The target was the bacterial protein annotated as S23 ribosomal protein, and its partner was a 73-residue minibinder.

Target sequence: MRSHRQLTVWQRAIELAFAIYDLTKHFPPDEHFGLTSQLRRAAVSIPSNIAEGQSRDTRGEFRHFLGISRGSLAELQTQLVLAKGLHLGDPTAIDNCESLATEVTLMLIALQNSLPKQ

Starting binder sequence: QSKEELAKMVDNPEDQAYIFIKFLQEILDNPEKAKEIKKRLIEFVEYVKKTKGKKNPKIAKLADRQLDIARAL

Predicted structure:
Amino acid sequence: MRSHRQLTVWQRAIELAFAIYDLTKHFPPDEHFGLTSQLRRAAVSIPSNIAEGQSRDTRGEFRHFLGISRGSLAELQTQLVLAKGLHLGDPTAIDNCESLATEVTLMLIALQNSLPKQ
Amino acid sequence: QSKEELAKMVDNPEDQAYIFIKFLQEILDNPEKAKEIKKRLIEFVEYVKKTKGKKNPKIAKLADRQLDIARAL
């Protein structure tokens, strides 16, 4: 039931979420309901959907929810590009978040490839 | 759930992280209650650190990081 917490990809997704909260806490207040909220929502969705998929009855369902997590990663990566272009936050922190996002993406691909399609 | 009941669900840093993420999700989903949920989140993390942090340094370290995030919300 709680086996998702043993997954390395879930633990790394948690770390990404913390890094996003560290990054966005210094964003200007004007972004509170804008890019700050969007980044945080995407970051929380990634580990949440990994956990949801692991709780399901079939490997096909698990694979599906891992796909949803990958969608949230793509959103987050796009939002980081925007934050960088708008000079929001510490550039080193953005680079760290981008590196973590890439790492989680590769782990999700590997995990999905270990599961049957459909 | 009270901080005491939630803390009973924490056996390791991974449990602690899971509950923290659930609090963050609740804040994002209920912005009108964010201050109240933030207060409950801080109380939970402080209680876990106090009751389990001395026996497990990884719990204490995670709690410090979680408090930094929560207090900045």
């Amino acid at each position: 039931m709680r086996s998702h917490r043993q997954l390395t990809v879930w633990q790394r997704a948690i770390e990404l979420a913390f890094a996003i909260y560290d990054l966005t806490k210094h964003f200007p207040p004007d972004e509170h309901f804008g890019l700050t909220s969007q980044l945080r929502r995407a970051a929380v969705s990634i580990p949440s959907n990994i956990a949801e998929g692991q709780s399901r009855d079939t490997r096909g369902e698990f694979r599906h929810f891992l796909g949803i997590s990958r969608g949230s990663l793509a959103e987050l990566q796009t939002q980081l590009v925007l934050a960088k272009g708008l000079h929001l936050g510490d550039p080193t922190a953005i680079d760290n978040c981008e590196s973590l996002a890439t790492e989680v993406t590769l782990m999700l691909i590997a995990l999905q490839n270990s599961l049957p399609k459909q | 759930q009270s901080k005491e009941e939630l803390a009973k669900m924490v056996d390791n840093p991974e449990d602690q992280a899971y509950i923290f993420i659930k609090f963050l999700q609740e804040i994002l989903d209920n912005p009108e209650k964010a201050k109240e949920i933030k207060k409950r989140l801080i109380e939970f993390v402080e209680y876990v650190k106090k009751t389990k942090g001395k026996k497990n340094p990884k719990i204490a370290k995670l709690a410090d990081r979680q408090l930094d995030i929560a207090r900045a919300l």

The site was a helical surface combining the target's hydrophobic Trp10, Ile14, Phe18, Tyr21 and Val44 with its charged Glu15, Asp22, Lys25, Arg40 and Arg41. The binder faced it with helices 2 and 4. All structures and binding effects described here were computed, not measured. Every replacement was made in the binder and compared with the baseline, the best design at that point.

## Design 1: positions 17 and 72

Together, p.Ala17Ser and p.Ala72Gly appeared favorable to predicted binding and became the baseline. In helix 2, Ala17 had packed on target Trp10, and the slightly larger serine also reached target Ile14. In helix 4, Ala72 had grazed target Lys25, whereas glycine made no steady contact. Binder Asp68 also came near target Asp22, a normally unfavorable pairing of like charges. The added packing may have helped, but neither replacement was tested alone.

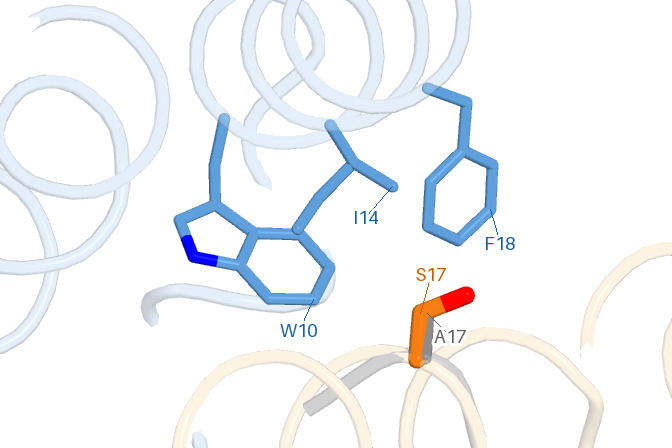
The p.Ala17Ser replacement beside target Trp10, Ile14 and Phe18, with the old side chain gray, the new one orange and target residues blue. Here and below, any dashes link polar atoms that lie close in one sampled model; some don't hold up in repeat predictions, and the text doesn't count them.

## Design 2: position 24

When p.Leu24Phe was introduced, predicted binding weakened sharply, and the baseline was kept. Leu24, in helix 2, had packed against target Tyr21 and Val44. With phenylalanine, the binder could not be placed reliably on the target. Both side chains are hydrophobic, so the larger, rigid ring was probably a poor fit for the space.

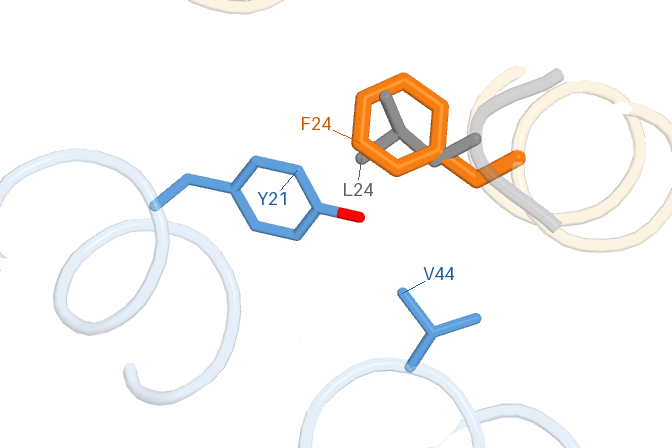
The p.Leu24Phe replacement with target Tyr21 and Val44.

## Design 3: position 18

The p.Tyr18Phe replacement left an about equally good binder in the prediction and was not adopted. Tyr18, in helix 2, had rested on target Trp10. Phenylalanine kept that contact and also touched target His4 and Arg5. The tyrosine hydroxyl therefore seemed dispensable, and the extra contacts brought no evident benefit.

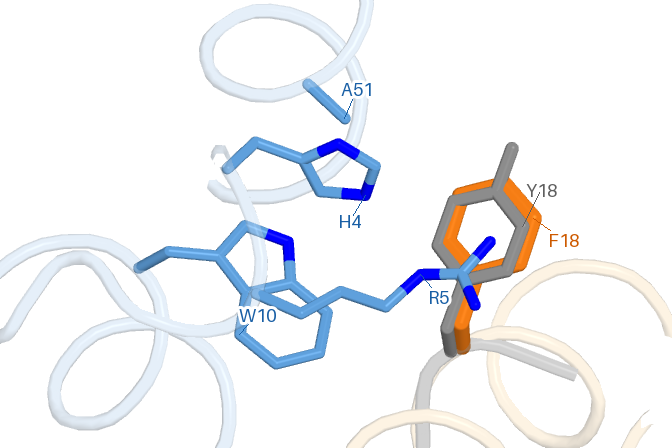
The p.Tyr18Phe replacement with target His4, Arg5, Trp10 and Ala51.

## Design 4: positions 17 and 73

For p.Ser17Glu with p.Leu73Trp, predicted affinity fell far below the baseline, and the pair was dropped. Ser17 had contacted target Trp10 and Ile14, while Leu73, in the terminal loop, had packed on target Tyr21. No dependable complex emerged afterward. A charge against a hydrophobic patch or a bulky indole beside the target tyrosine could each have been responsible.

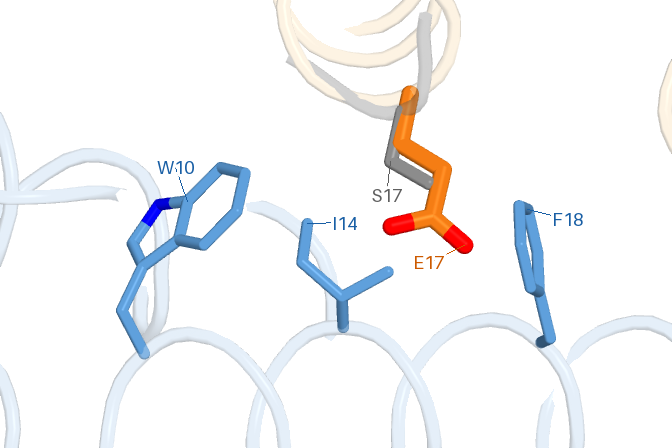
The p.Ser17Glu replacement with target Trp10, Ile14 and Phe18.

## Design 5: positions 18 and 24

Placed in the baseline, p.Tyr18Trp and p.Leu24Ile appeared strongly unfavorable to predicted binding and were discarded. The original residues had packed on target Trp10 and on target Tyr21 and Val44, respectively, but the variant's binding arrangement was uncertain. Isoleucine matches leucine in size yet branches closer to the backbone, which may have disturbed the fit. The larger ring at position 18 could also have contributed.

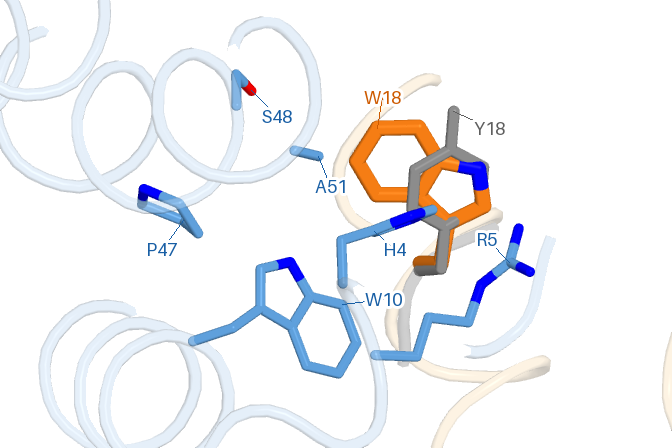
The p.Tyr18Trp replacement with nearby target residues, including Trp10, Pro47 and Ala51.

## Design 6: positions 18 and 28

When p.Tyr18Met and p.Leu28Asp were introduced, modelled binding became much weaker, and neither was kept. Methionine preserved the contact with target Trp10 and added target Ala51. Leu28, in helix 2, had packed on target Arg40, Arg41 and Val44 and made a backbone hydrogen bond to Arg41. Aspartate touched only Arg41, forming a salt bridge. That bridge may not have repaid the cost of stripping water from a carboxylate placed beside the binder's own acidic Asp29.

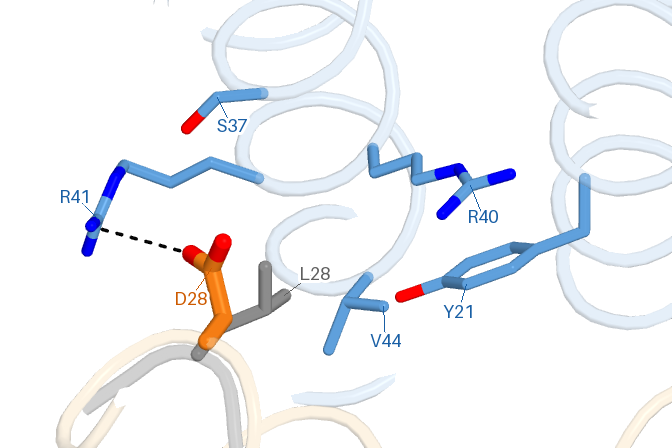
The p.Leu28Asp replacement with nearby target residues, including Arg40, Arg41 and Val44.

## Design 7: positions 18 and 24

Combining p.Tyr18Ile with p.Leu24Val left a far weaker predicted binder, so the baseline stood. The earlier packing on target Trp10, Tyr21 and Val44 gave way to a complex that could not be modelled with confidence. Both new residues are beta-branched and less suited to a helix, and valine has less reach than leucine. The shared feature with designs 2 and 5 was the loss of Leu24, suggesting that its particular shape mattered.

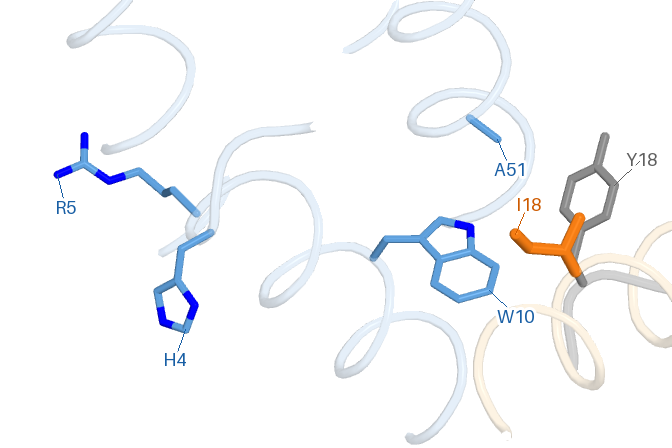
The p.Tyr18Ile replacement with target His4, Arg5, Trp10 and Ala51.

## Design 8: positions 17 and 62

With p.Ser17Pro and p.Leu62Phe, computed affinity was greatly diminished, and the pair was set aside. Proline kept target Trp10 but lost Ile14, and binder Glu14 left target Trp10. In helix 4, phenylalanine packed on target Phe18 as leucine had. Binder Gln25 gained a hydrogen bond to target Ser48, and binder Gln66 reached target Phe18. Proline lacks a backbone amide hydrogen and may have distorted helix 2 enough to outweigh these gains, although its effect was not isolated.

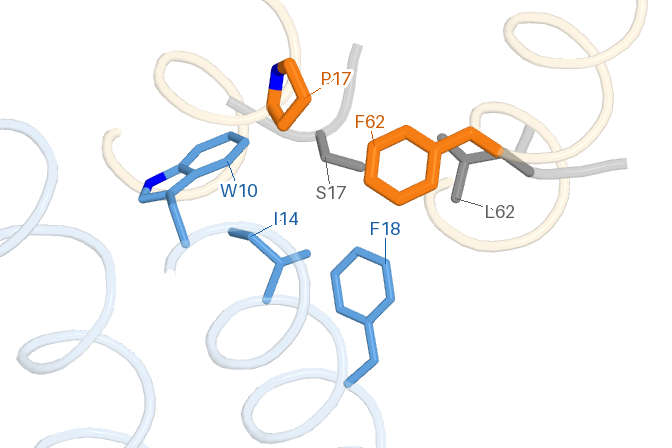
The p.Ser17Pro and p.Leu62Phe replacements with target Trp10, Ile14 and Phe18.

## Design 9: positions 18 and 28

The pairing of p.Tyr18Trp and p.Leu28Met appeared unfavorable to modelled binding and was not retained. Tryptophan extended position 18 from target Trp10 to His4, Arg5 and Ala51, while binder Glu14 and Ile21 gained target Arg5 and Val44, respectively. Methionine kept target Arg41 and Val44 but lost the Arg40 contact and the backbone hydrogen bond. The salt bridge from binder Asp29 to target Arg41 also disappeared. The broader packing apparently did not compensate for the changes around that arginine.

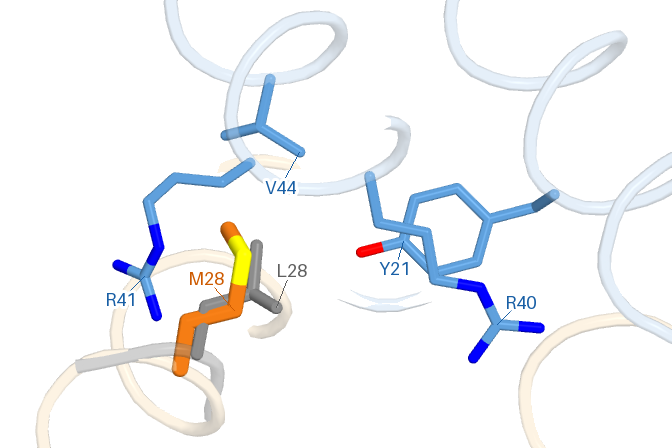
The p.Leu28Met replacement with target Tyr21, Arg40, Arg41 and Val44.

## Design 10: positions 16 and 73

When p.Gln16Leu and p.Leu73Ile were introduced, predicted binding improved, and both entered the baseline. Position 16, in helix 2, had no steady target contact before or after. The terminal isoleucine packed on target Tyr21 as leucine had, and binder Gln66 gained contact with target Phe18. A subtle reseating of the binder was possible, but the contacts did not show which replacement helped.

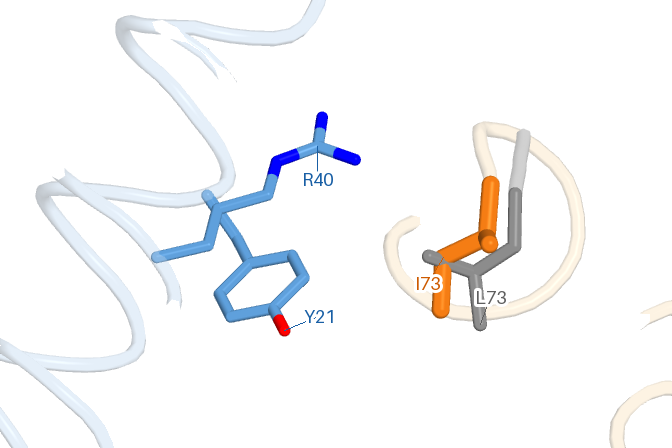
The p.Leu73Ile replacement with target Tyr21 and Arg40.

## Design 11: positions 11 and 17

Together, p.Asp11Glu and p.Ser17Gln left a weaker binder by computation and were dropped. Loop position 11 made no steady target contact with either acid. Ser17 had touched only target Ile14 in this baseline, and glutamine added Trp10, but binder Gln66 lost target Phe18. Considered with the glutamate and proline variants, this suggested that position 17 suited a small residue, though each test included a second replacement.

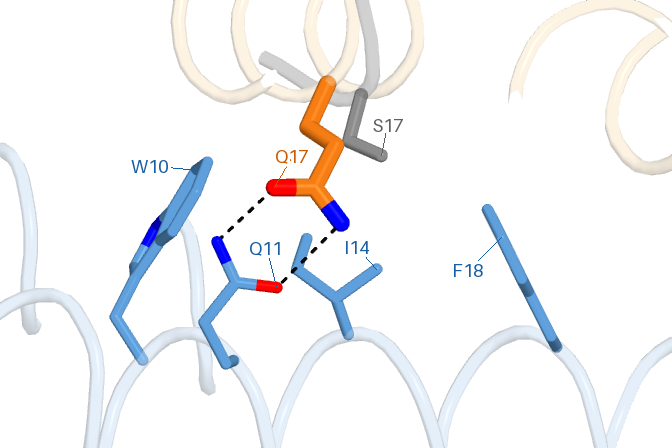
The p.Ser17Gln replacement with target Trp10, Gln11, Ile14 and Phe18.

## Design 12: positions 11 and 14

For p.Asp11Ala with p.Glu14Gln, predicted affinity stayed near that of the baseline, which was kept. Position 11 again lacked a steady target contact. In helix 2, Glu14 had packed on target Trp10, and glutamine additionally touched target Arg5 and Gln11. Neither negative charge appeared essential, consistent with position 14 contributing mainly through packing.

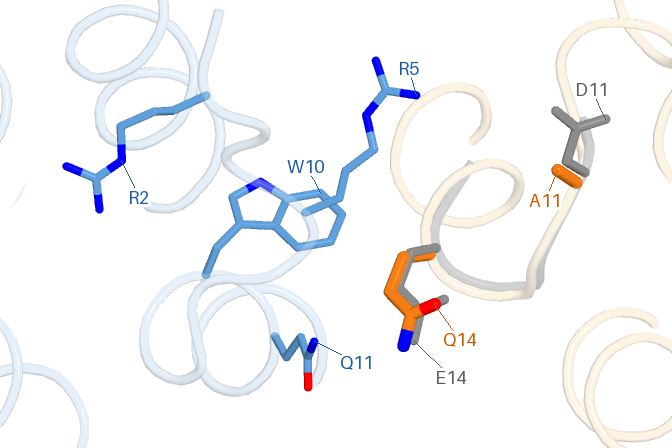
The p.Glu14Gln and p.Asp11Ala replacements with target Arg2, Arg5, Trp10 and Gln11.

## Design 13: positions 18 and 28

In the baseline, p.Tyr18Met and p.Leu28Asn appeared largely inconsequential for predicted binding and were not carried forward. Tyr18 had by then contacted target His4, Arg5 and Trp10, of which methionine kept only Trp10. Asparagine still packed on target Arg41, but traded leucine's other contacts for a hydrogen bond to target Tyr21. Binder Glu14 gained a hydrogen bond to target Gln11, while binder Gln66 lost target Phe18.

Design 6 had also carried Met18, so the contrast pointed to the aspartate's charge as the likely problem there. The baselines differed, however, which limited the comparison.

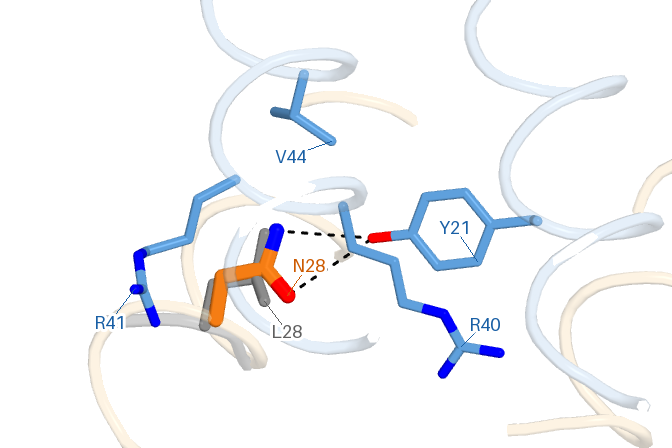
The p.Leu28Asn replacement with target Tyr21, Arg40, Arg41 and Val44.

## Design 14: position 66

When p.Gln66Met was introduced, computed binding strengthened, and this design became the baseline. Both the old and new helix 4 residues packed on target Phe18. Methionine has similar length and flexibility to glutamine, but offers a nonpolar thioether in place of an amide. It probably made a better partner for the aromatic ring.

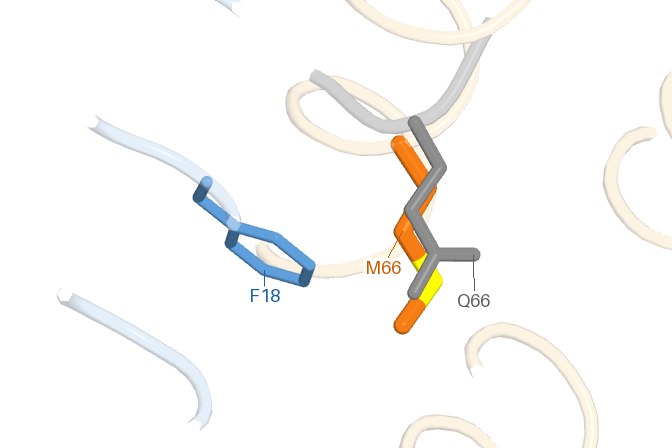
The p.Gln66Met replacement with target Phe18.

## Design 15: positions 21 and 66

Adding p.Ile21Phe and p.Met66Trp left a much weaker predicted binder, and both were discarded. Ile21, in helix 2, had packed on target Ile14 and Pro47, and Met66 on target Phe18. The variant yielded no trustworthy placement on the target. Either enlarged side chain could have crowded the interface.

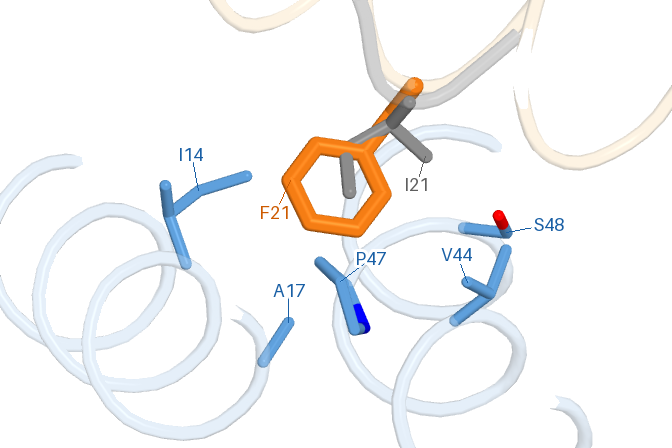
The p.Ile21Phe replacement with nearby target residues, including Ile14, Val44 and Pro47.

## Design 16: positions 58 and 71

With p.Lys58Glu and p.Arg71Lys, modelled affinity was essentially retained, and the baseline was unchanged. Neither helix 4 position engaged the target steadily before or after, which probably explained why even a charge reversal was tolerated.

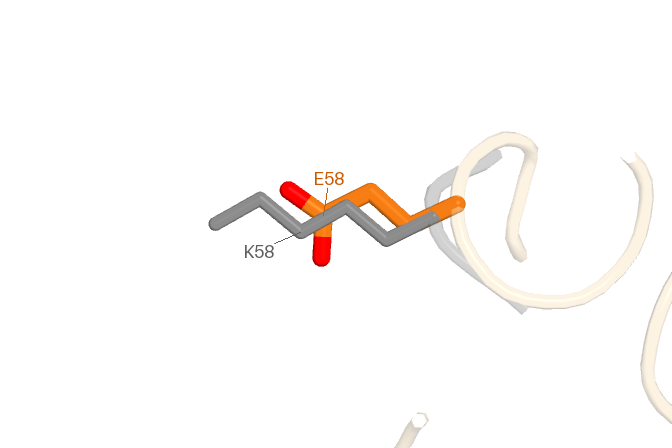
The p.Lys58Glu replacement, with no target residue close enough to be drawn.

## Design 17: position 66

The p.Met66Tyr replacement appeared unfavorable to predicted binding and was not adopted. Tyrosine still packed on target Phe18, but binder Leu62 lost its contact with that ring. The rigid aromatic side chain may have displaced its neighbor where the slimmer methionine had shared the surface.

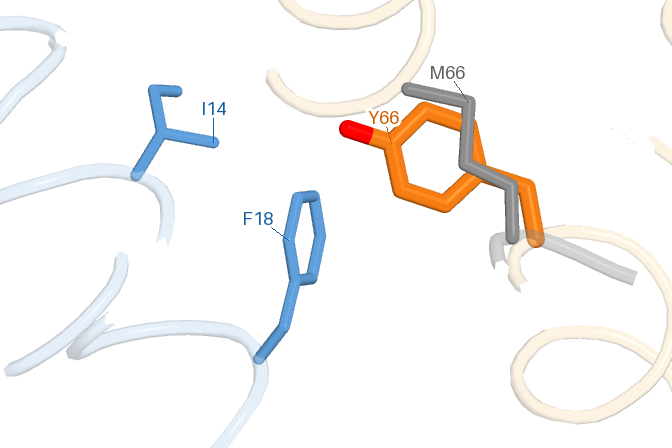
The p.Met66Tyr replacement with target Ile14 and Phe18.

## Final design and the target's preferences

Design 14 was the best overall, carrying p.Gln16Leu, p.Ala17Ser, p.Gln66Met, p.Ala72Gly and p.Leu73Ile. It was predicted to bind far better than the starting binder, with a confidently modelled interface.

Final binder sequence: QSKEELAKMVDNPEDLSYIFIKFLQEILDNPEKAKEIKKRLIEFVEYVKKTKGKKNPKIAKLADRMLDIARGI

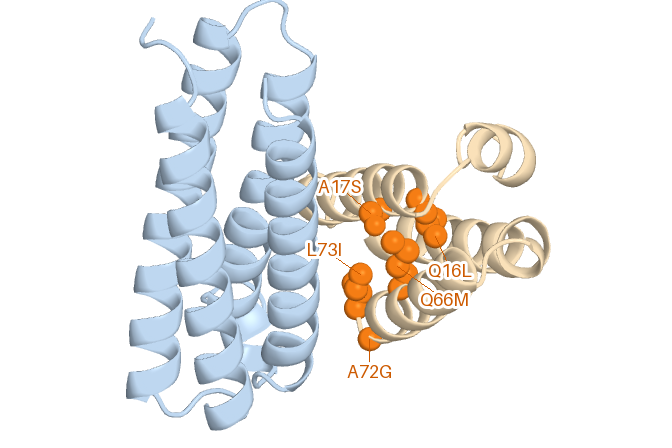
The whole final complex, with the target pale blue, the binder pale orange and side chains that differ from the start shown as orange spheres.

The predictions favored a closely fitted hydrophobic interface. On binder helix 2, Ile21 met target Ile14 and Pro47, while Leu24 met target Tyr21 and Val44 and tolerated none of the tested alternatives. Binder Phe20, Leu62, Met66 and Ile69 gathered around target Phe18, where flexible, nonpolar methionine at position 66 outperformed glutamine and tyrosine. Binder Ile69 and Ile73 covered target Tyr21.

Near target Trp10, the predictions favored a small residue at binder position 17 and accepted tyrosine, phenylalanine or, in one pairing, methionine at 18. Beside target Arg41, position 28 suited leucine or possibly neutral asparagine. Salt bridges linked binder Asp29 to target Arg41, binder Arg65 to target Glu15 and Asp22, and binder Asp68 to target Lys25, although these binder residues were never varied.

The predictions argued against larger aromatic residues at binder positions 24 and 66. Less certainly, because they came from paired replacements, they also disfavored added bulk at 21 and 73, proline or long side chains at 17, and aspartate at 28. Extra contacts alone did not reliably improve predicted binding, and fit mattered more than size.